The target is a metal-dependent hydrolase of the endonuclease/exonuclease/phosphatase family from Thalassobaculum, possibly a single domain of the protein. The site is made mostly of loops and mixes hydrophobic, polar and charged side chains. A 69-residue minibinder meets it with two helices.

Target sequence: MPITVATYNIHDAVGTDGVRNVERIARAIDETGAGIVALQEVSGPGDAGTNRADDFVALARAFGGHAVEGPALQDGDRRYGNLLLSRWPVSDWLVADLAHPQREPRNAIMATVATPDGPLRVVASHFGLFHRERRAQAELIGELTAQEGEMPTVILGDFNDWLPFSPVVRLLSRSLGRHIGAVRRIPTFPSSLPLLALDRILVNDRMRLRSVRVPATPLARTASDHRPLVAEVEIAPGT

Starting binder: MKRKKFKKYRKFREELIKQFKRFMQRMLKEFGKNGSNPPLFFEAVNDVRQFIKFFRFLMKRYFFEEFKV

A model of the two together, with the target as the first chain:
Amino acid sequence: MPITVATYNIHDAVGTDGVRNVERIARAIDETGAGIVALQEVSGPGDAGTNRADDFVALARAFGGHAVEGPALQDGDRRYGNLLLSRWPVSDWLVADLAHPQREPRNAIMATVATPDGPLRVVASHFGLFHRERRAQAELIGELTAQEGEMPTVILGDFNDWLPFSPVVRLLSRSLGRHIGAVRRIPTFPSSLPLLALDRILVNDRMRLRSVRVPATPLARTASDHRPLVAEVEIAPGT
Amino acid sequence: MKRKKFKKYRKFREELIKQFKRFMQRMLKEFGKNGSNPPLFFEAVNDVRQFIKFFRFLMKRYFFEEFKV
């Protein structure tokens, strides 16, 4: 049974109109039909005395089910980073530190999701803006997934991988034990007219990647400066 | 008809340039944090230069291909 997964950099819920609207983001997520969603650039509440909602909480409530927060920046109640949402129970999760010297803090959420077809490892991340940083981050994720043993695995997120022949995607694919280069690069940024394939969904050889799409709906074009990347994935028979 | 297409074409082009400039500005912001580390500085300069070159290539290919047809 295929599972719909999505990755979506939500740009602090700020749309192309410059307006912050978390409900619009929630509608864009719902429109994907995804049962597992990796979000980037999610913000907690603002300074004390503001009425700014906690987007981690708001998006988890709107989605329903289960959530794992991976804030990369935290200052008191303020937090900012990654959020993993799932329709199915999430167990055995951790937030791996991907910090690179003198760069913005980054992390990866590593979680096991109890899907109807069995346990699925999900690795959700938001890589840095520079090639050497991204290469180190890809290598570390490869090491961490190797230590956890073989199981169906999906790696997804905003990898900031704008290079057409980036070794970052090749490193991630190699760590998954199979080439992923057969899947076409699909641009997601900028949302108005996508030209860069910054966002990726990769699976290991215990999975099948059935389809990959980038919605072109009015919400997808405007709710953030990225469009969501959506895939249908399937746990391979006999795993 | 042609005048309408040119107007929308210009607006889309301007929006793309704006969004790519914002992406580059994020790179430059992190770039400034590494001014005291020469190897990281030079790697960041090369990354920004490659980004600009690739963006210029995409803009030429996208708009040039449109007018070829």

All structures and outcomes here are computed predictions of the interface, and none is measured. Each mutant is built from the best design so far and compared with it.

## Mutant 1: positions 22 and 23

Given R22L+F23T, the binder is predicted to bind worse. In helix 1, its Arg22 hydrogen-bonds to target His11, and its Phe23 lies against target Leu129, Trp162 and Phe189. The mutant cannot be placed reliably. Leucine cannot make that hydrogen bond and threonine has little reach, so either could be responsible.

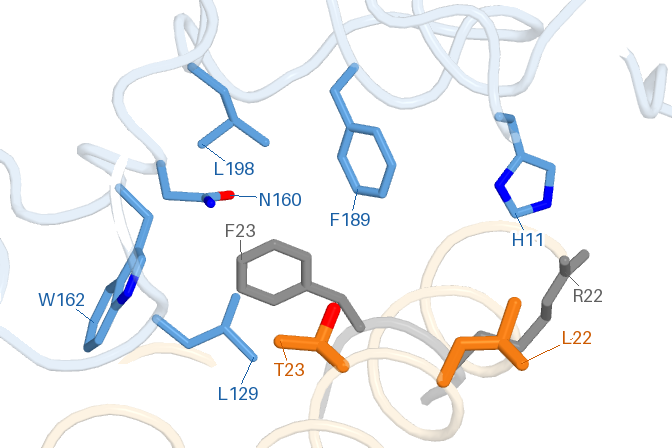
R22L+F23T near target His11, Leu129, Trp162 and Phe189, with old side chains gray, new ones orange and target residues blue. Throughout, dashed lines are the polar contacts of just the one model drawn; only those that persist from model to model count as bonds in the text.

## Mutant 2: positions 19, 26 and 59

For Q19Y+R26E+M59I, the computed outcome is negative for binding. Binder Gln19 touches target Pro190, Arg26 forms a salt bridge with target Glu41, and Met59 has no steady contact. The mutant's position is uncertain. An acid facing Glu41 plausibly repels it, though the bulky tyrosine may also interfere.

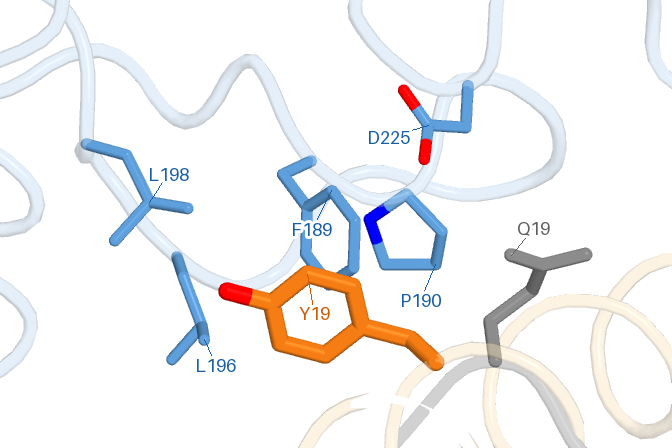
Q19Y overlaid on the earlier pose, near target Phe189, Pro190 and Asp225.

## Mutant 3: positions 30 and 59

With E30D+M59Q, predicted affinity falls sharply. Binder Glu30 rests against target Phe130 and pairs with Arg106, despite the nearby target acids Glu104 and Glu133. No dependable pose emerges. Aspartate keeps the charge but may be too short, although the change at 59 cannot be excluded.

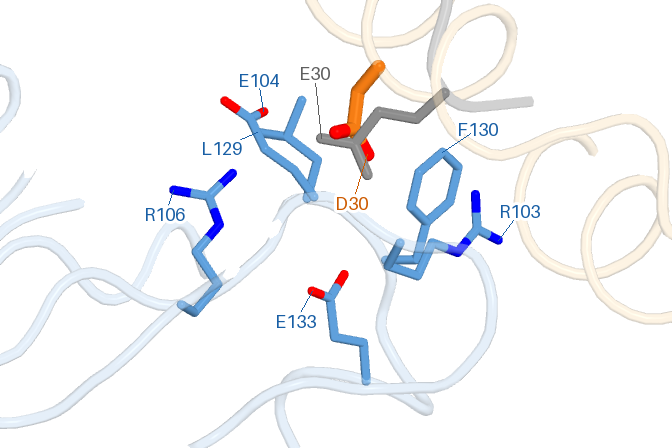
E30D among target Glu104, Arg106, Phe130 and Glu133.

## Mutant 4: positions 15 and 51

E15K+F51A leaves the modelled association about the same. Binder Glu15 only grazes target Ser192, whereas Lys15 contacts both Thr16 and Ser192. In helix 2, Ala51 still touches target Trp162, as Phe51 does. Binder Gln19 gains hydrogen bonds while Phe54 loses Trp162, so gains and losses may cancel.

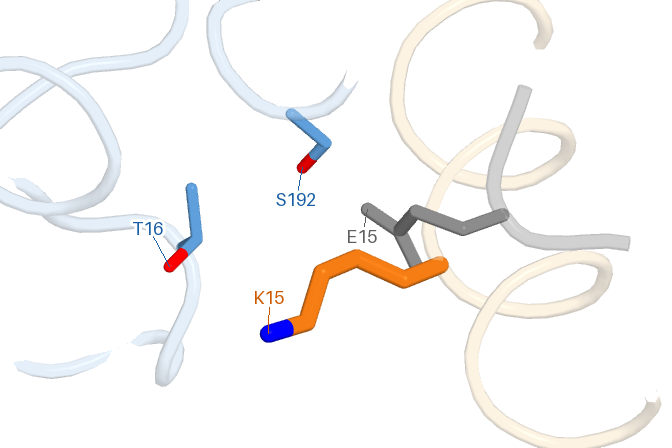
E15K beside target Thr16 and Ser192.

## Mutant 5: positions 26 and 54

The model suggests that R26K+F54L leaves affinity higher than before. Binder Lys26 preserves the salt bridge to target Glu41. Leu54 keeps target Trp162 but gives up the phenylalanine's contacts with Pro164 and Leu196, while binder Met27 now reaches Trp162. The smaller side chain may let the helices settle around the tryptophan. Both mutations carry forward.

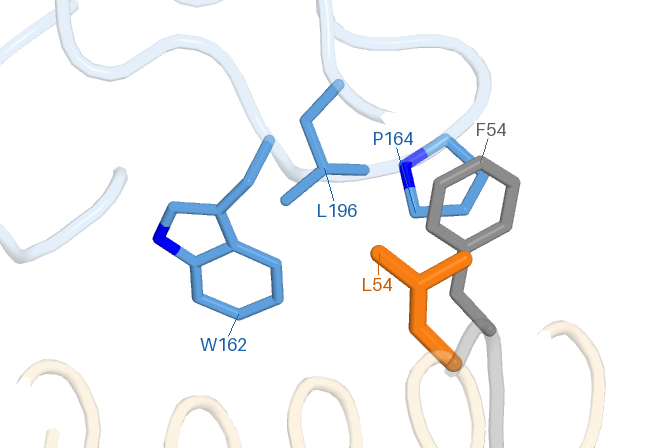
F54L beside target Trp162, Pro164 and Leu196.

## Mutant 6: positions 30 and 62

A binder carrying E30I+Y62K is expected to bind far worse, and its placement is unresolved. Isoleucine cannot reproduce binder Glu30's salt bridge to target Arg106 or its hydrogen bond to the Glu104 backbone. Lysine puts a charge where binder Tyr62 meets target Leu193. Both changes plausibly cost something.

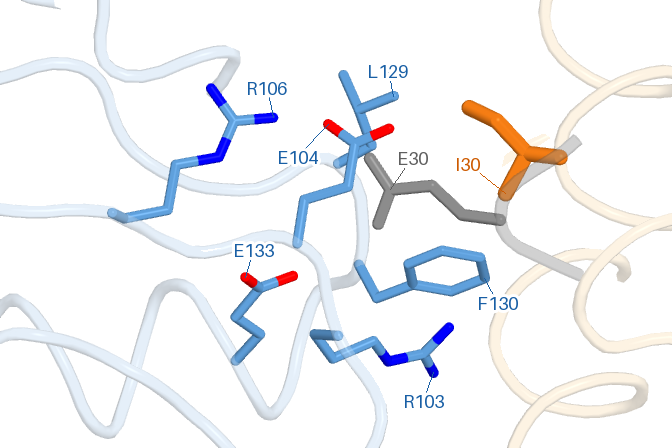
E30I among target Glu104, Arg106, Phe130 and Glu133.

## Mutant 7: positions 39 and 54

P39K+L54F computes as negative for binding. Binder Pro39 brushes target Arg132, while Lys39 makes no lasting contact. Phe54 recovers target Pro164 and Leu196, but binder Met27 loses Trp162 again. This mirrors mutant 5 and suggests that leucine suits position 54, although lysine near Arg132 could also hurt.

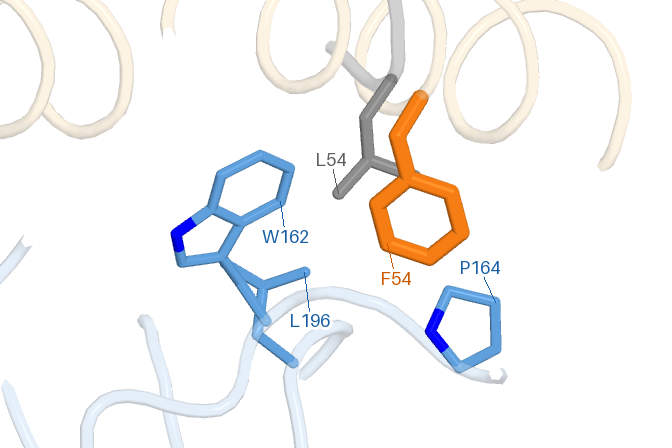
L54F beside target Trp162, Pro164 and Leu196.

## Mutant 8: positions 22, 40 and 43

When R22K+L40N+E43Y goes in, predicted affinity drops steeply. Beforehand, binder Arg22 is at the fringe of target His11, Leu40 lies against target Pro101 and Gln102, and Glu43 against target Arg132. Tyrosine may crowd this edge, but without a trustworthy pose the cause stays open.

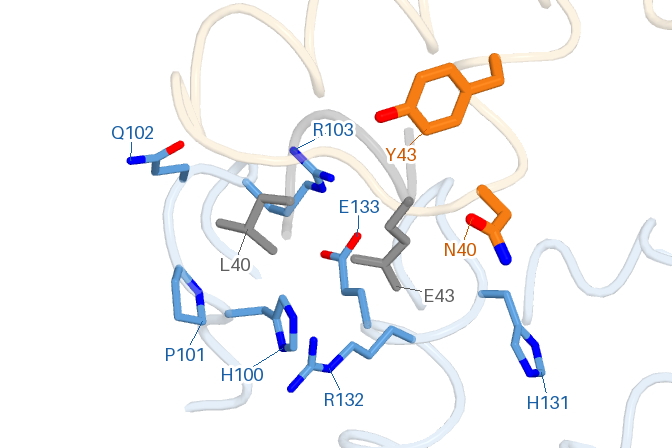
L40N and E43Y overlaid on the earlier pose, near target Pro101, Gln102 and Arg132.

## Mutant 9: positions 16, 39 and 50

L16A+P39T+Q50A strengthens the modelled association. At binder position 16, alanine keeps target Pro190 but sheds Leu193 and Leu195, and the backbones of binder Ala16 and Phe12 now hydrogen-bond to target Ser192. Less bulk may let helix 1 approach this loop. Ala50 retains target Trp162 while losing Leu163, and Thr39 has no steady partner. All three carry forward, with credit shared.

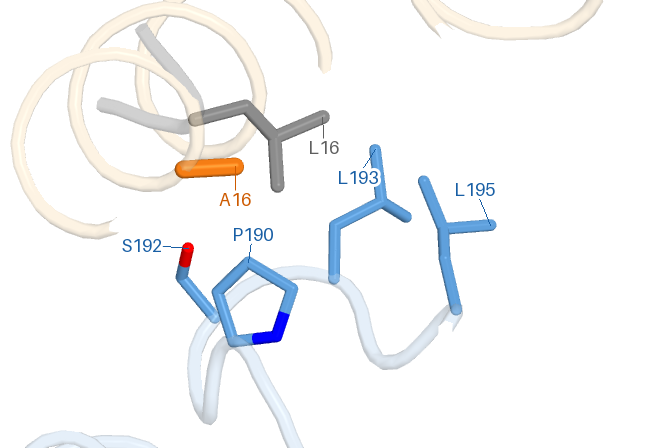
L16A beside target Pro190, Ser192, Leu193 and Leu195.

## Mutant 10: positions 19 and 23

The model puts affinity much lower with Q19L+F23L and finds no convincing pose. Binder Gln19 hydrogen-bonds to the side chain and backbone of target Ser191, which leucine cannot do. Leucine may also fall short of spanning target Leu129, Asn160, Trp162 and Phe189 as binder Phe23 does.

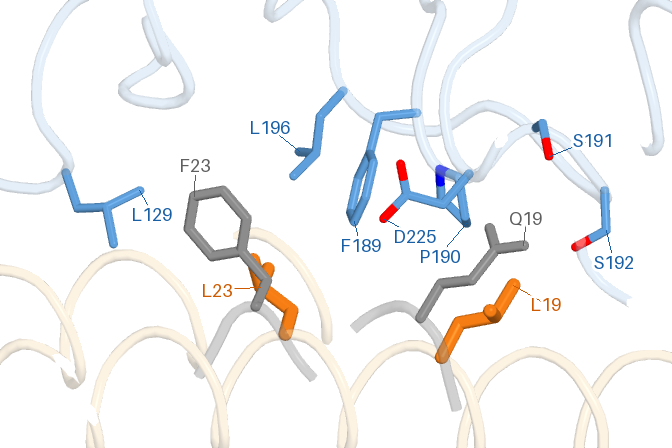
Q19L+F23L near target Leu129, Phe189, Pro190 and Ser191.

## Mutant 11: positions 15 and 31

Given E15T+F31I, the binder is predicted to bind better. Binder Thr15 keeps the glutamate's contacts with target Thr16 and Ser192. Ile31 sits against target Phe130, which Phe31 only skims. That hydrophobic fit may outweigh the hydrogen bonds lost from binder Ala16 to target Ser192 and from Gln19 to the Ser191 backbone. Both mutations are kept.

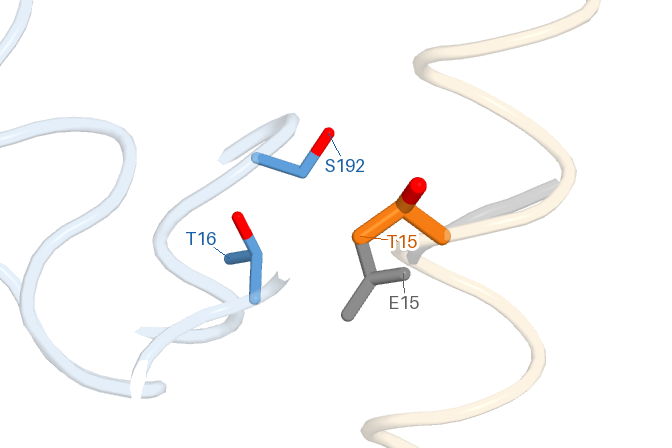
E15T beside target Thr16 and Ser192.

## Mutant 12: positions 40, 47 and 62

For L40F+D47L+Y62V, the computed outcome is strongly negative, with no reliable placement. Binder Asp47 lies between target Phe130 and Trp162 and hydrogen-bonds to the His131 backbone, a bond leucine cannot supply. Added bulk at binder 40, by target Gln102, or lost reach at 62, by target Leu195, could also contribute.

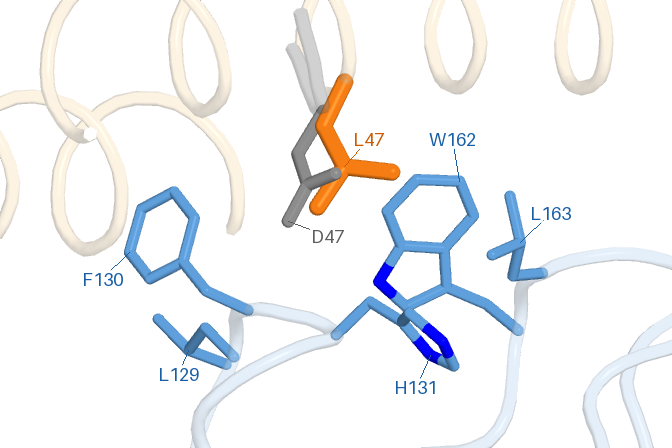
D47L overlaid on the earlier pose, near target Phe130, His131 and Trp162.

## Mutant 13: positions 31 and 62

With I31V+Y62F, predicted affinity holds. Binder Val31 still meets target Phe130, and Phe62 adds target Leu193 to the tyrosine's contact with Leu195. The tyrosine hydroxyl seems dispensable against these leucines. The best design so far stays.

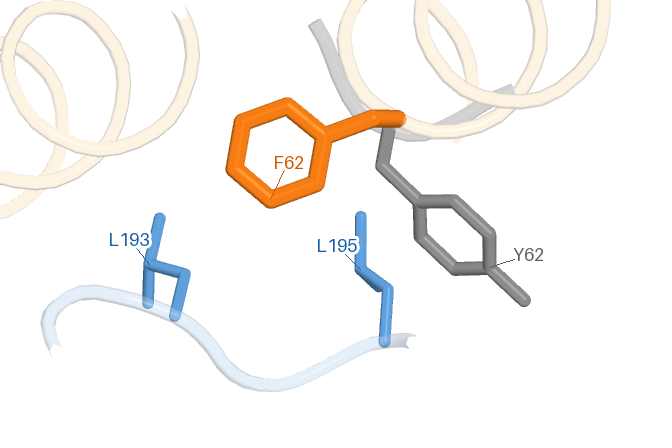
Y62F beside target Leu193 and Leu195.

## Mutant 14: positions 23 and 35

F23K+G35R barely alters the modelled association. Binder Lys23 gives up target Leu129 and Trp162, but hydrogen-bonds to Asn160 and lies along Phe189 and Leu198. A long chain with a polar tip can apparently replace the ring. Binder Arg35, like the loop glycine it replaces, only brushes target Gln102. Binder Glu30 loses its salt bridge, so that pairing alone seems not to be essential.

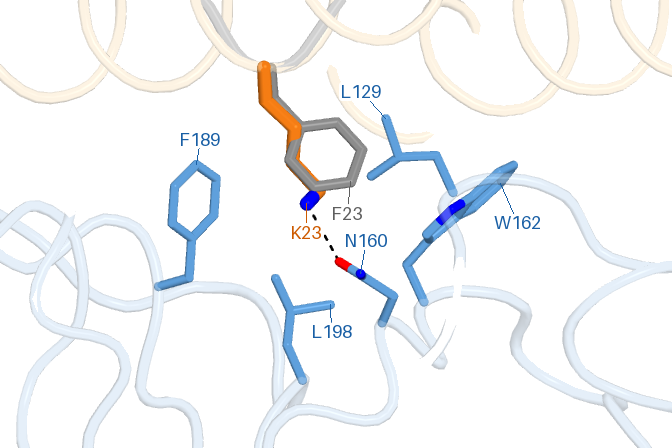
F23K among target Leu129, Asn160, Trp162, Phe189 and Leu198.

## Mutant 15: positions 31 and 47

The model suggests that I31L+D47Y leaves affinity far lower, with the pose uncertain. Leucine is a modest change beside target Phe130. Tyrosine is the likelier cause, putting a large ring where binder Asp47 bonds to the target His131 backbone.

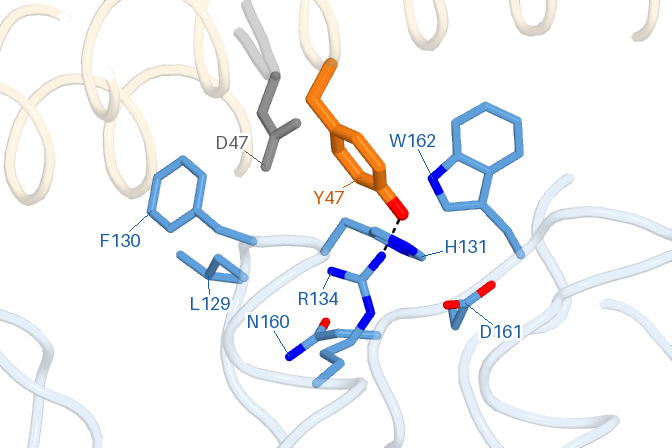
D47Y near target Phe130, His131 and Trp162.

## Mutant 16: positions 20, 40 and 43

A binder with F20M+L40Q+E43A is expected to bind no differently. Binder Met20 keeps target Phe189, Pro190 and Leu196 but loses Leu195. Gln40 trades target Gln102 for Arg103 and a hydrogen bond to the Pro101 backbone. Ala43 still touches target Arg132, without the salt bridge. These exchanges may balance, and none is kept.

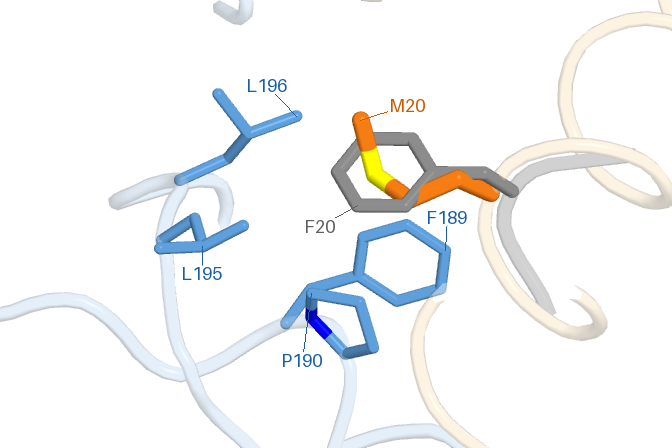
F20M beside target Phe189, Pro190, Leu195 and Leu196.

## Mutant 17: positions 19, 58 and 63

Q19N+L58F+F63Y computes as negative for binding. Binder Asn19 lacks the glutamine's hydrogen bonds to target Ser191 and Ser192, and binder Phe12 and Thr15 also lose Ser192. Phe58 touches the same target leucines as Leu58, and position 63 stays out of steady contact. The shorter amide probably loosens this loop's hold, despite a new salt bridge from binder Arg22 to target Asp225.

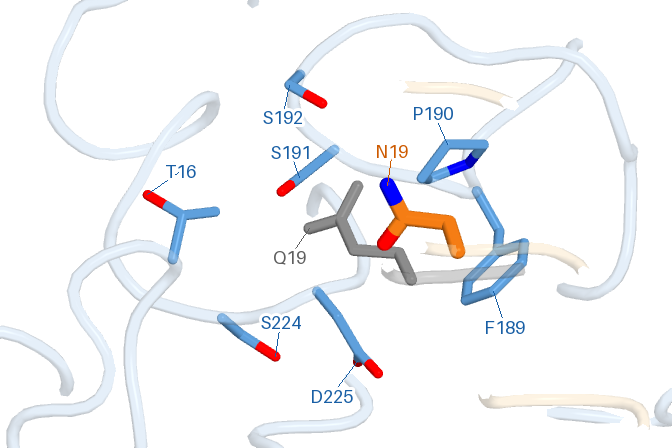
Q19N near target Pro190, Ser191, Ser192 and Asp225.

## Mutant 18: position 51

When F51L goes in, predicted affinity rises. Binder Leu51 keeps target Trp162 and adds Leu196. Binder Phe55 reaches target Pro190 and Gln19 regains the Ser191 backbone, although Phe20 loses Phe189, Pro190 and Leu195. This lone mutation earns the credit, perhaps because leucine fills the space while letting its neighbors shift. It is kept.

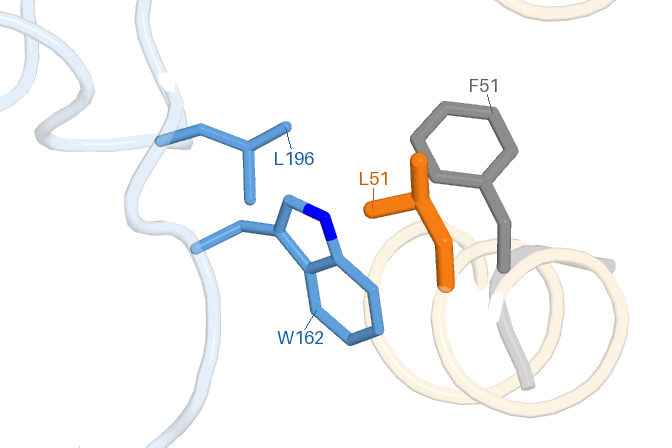
F51L beside target Trp162 and Leu196.

## The resulting design

Mutant 18 is the best overall, carrying E15T+L16A+R26K+F31I+P39T+Q50A+F51L+F54L. Its modelled interface is confident, and it is predicted to bind far better than the start.

Final binder: MKRKKFKKYRKFRETAIKQFKRFMQKMLKEIGKNGSNPTLFFEAVNDVRALIKLFRFLMKRYFFEEFKV

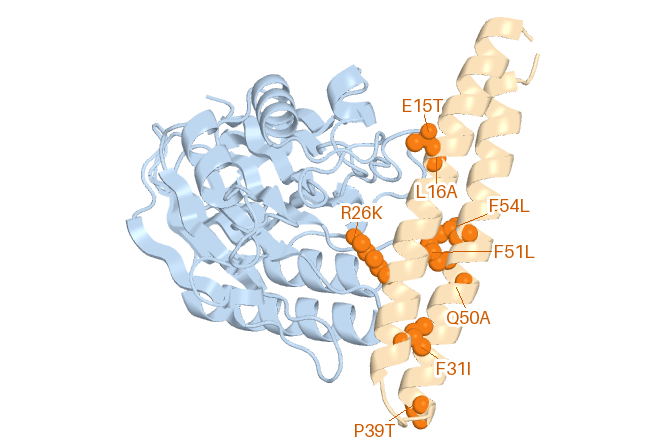
The final complex, with the target pale blue, the binder pale orange and side chains that differ from the start as orange spheres.

## What the target wants

The predictions favor compact hydrophobic side chains at the center: binder Leu51 and Leu54 against target Trp162 and Leu196, Ala50 beside them, and isoleucine or valine at 31 against target Phe130. Binder Phe55, Leu58, Met59 and an aromatic at 62 cover the target's Pro190, Leu193 and Leu195 patch. Alanine at 16 appears to suit the approach to target Ser192.

They also favor retaining the polar anchors: binder Gln19 for target Ser191 and Ser192, a positive charge at 26 for Glu41, Glu30 near Arg106, and Asp47 for the His131 backbone. Position 23 seems to need reach, from phenylalanine or lysine.

Changes to avoid are replacing Gln19, Glu30 or Asp47, shortening 23, and putting an acid at 26. Each was tested only alongside other mutations, so these cautions remain inferences.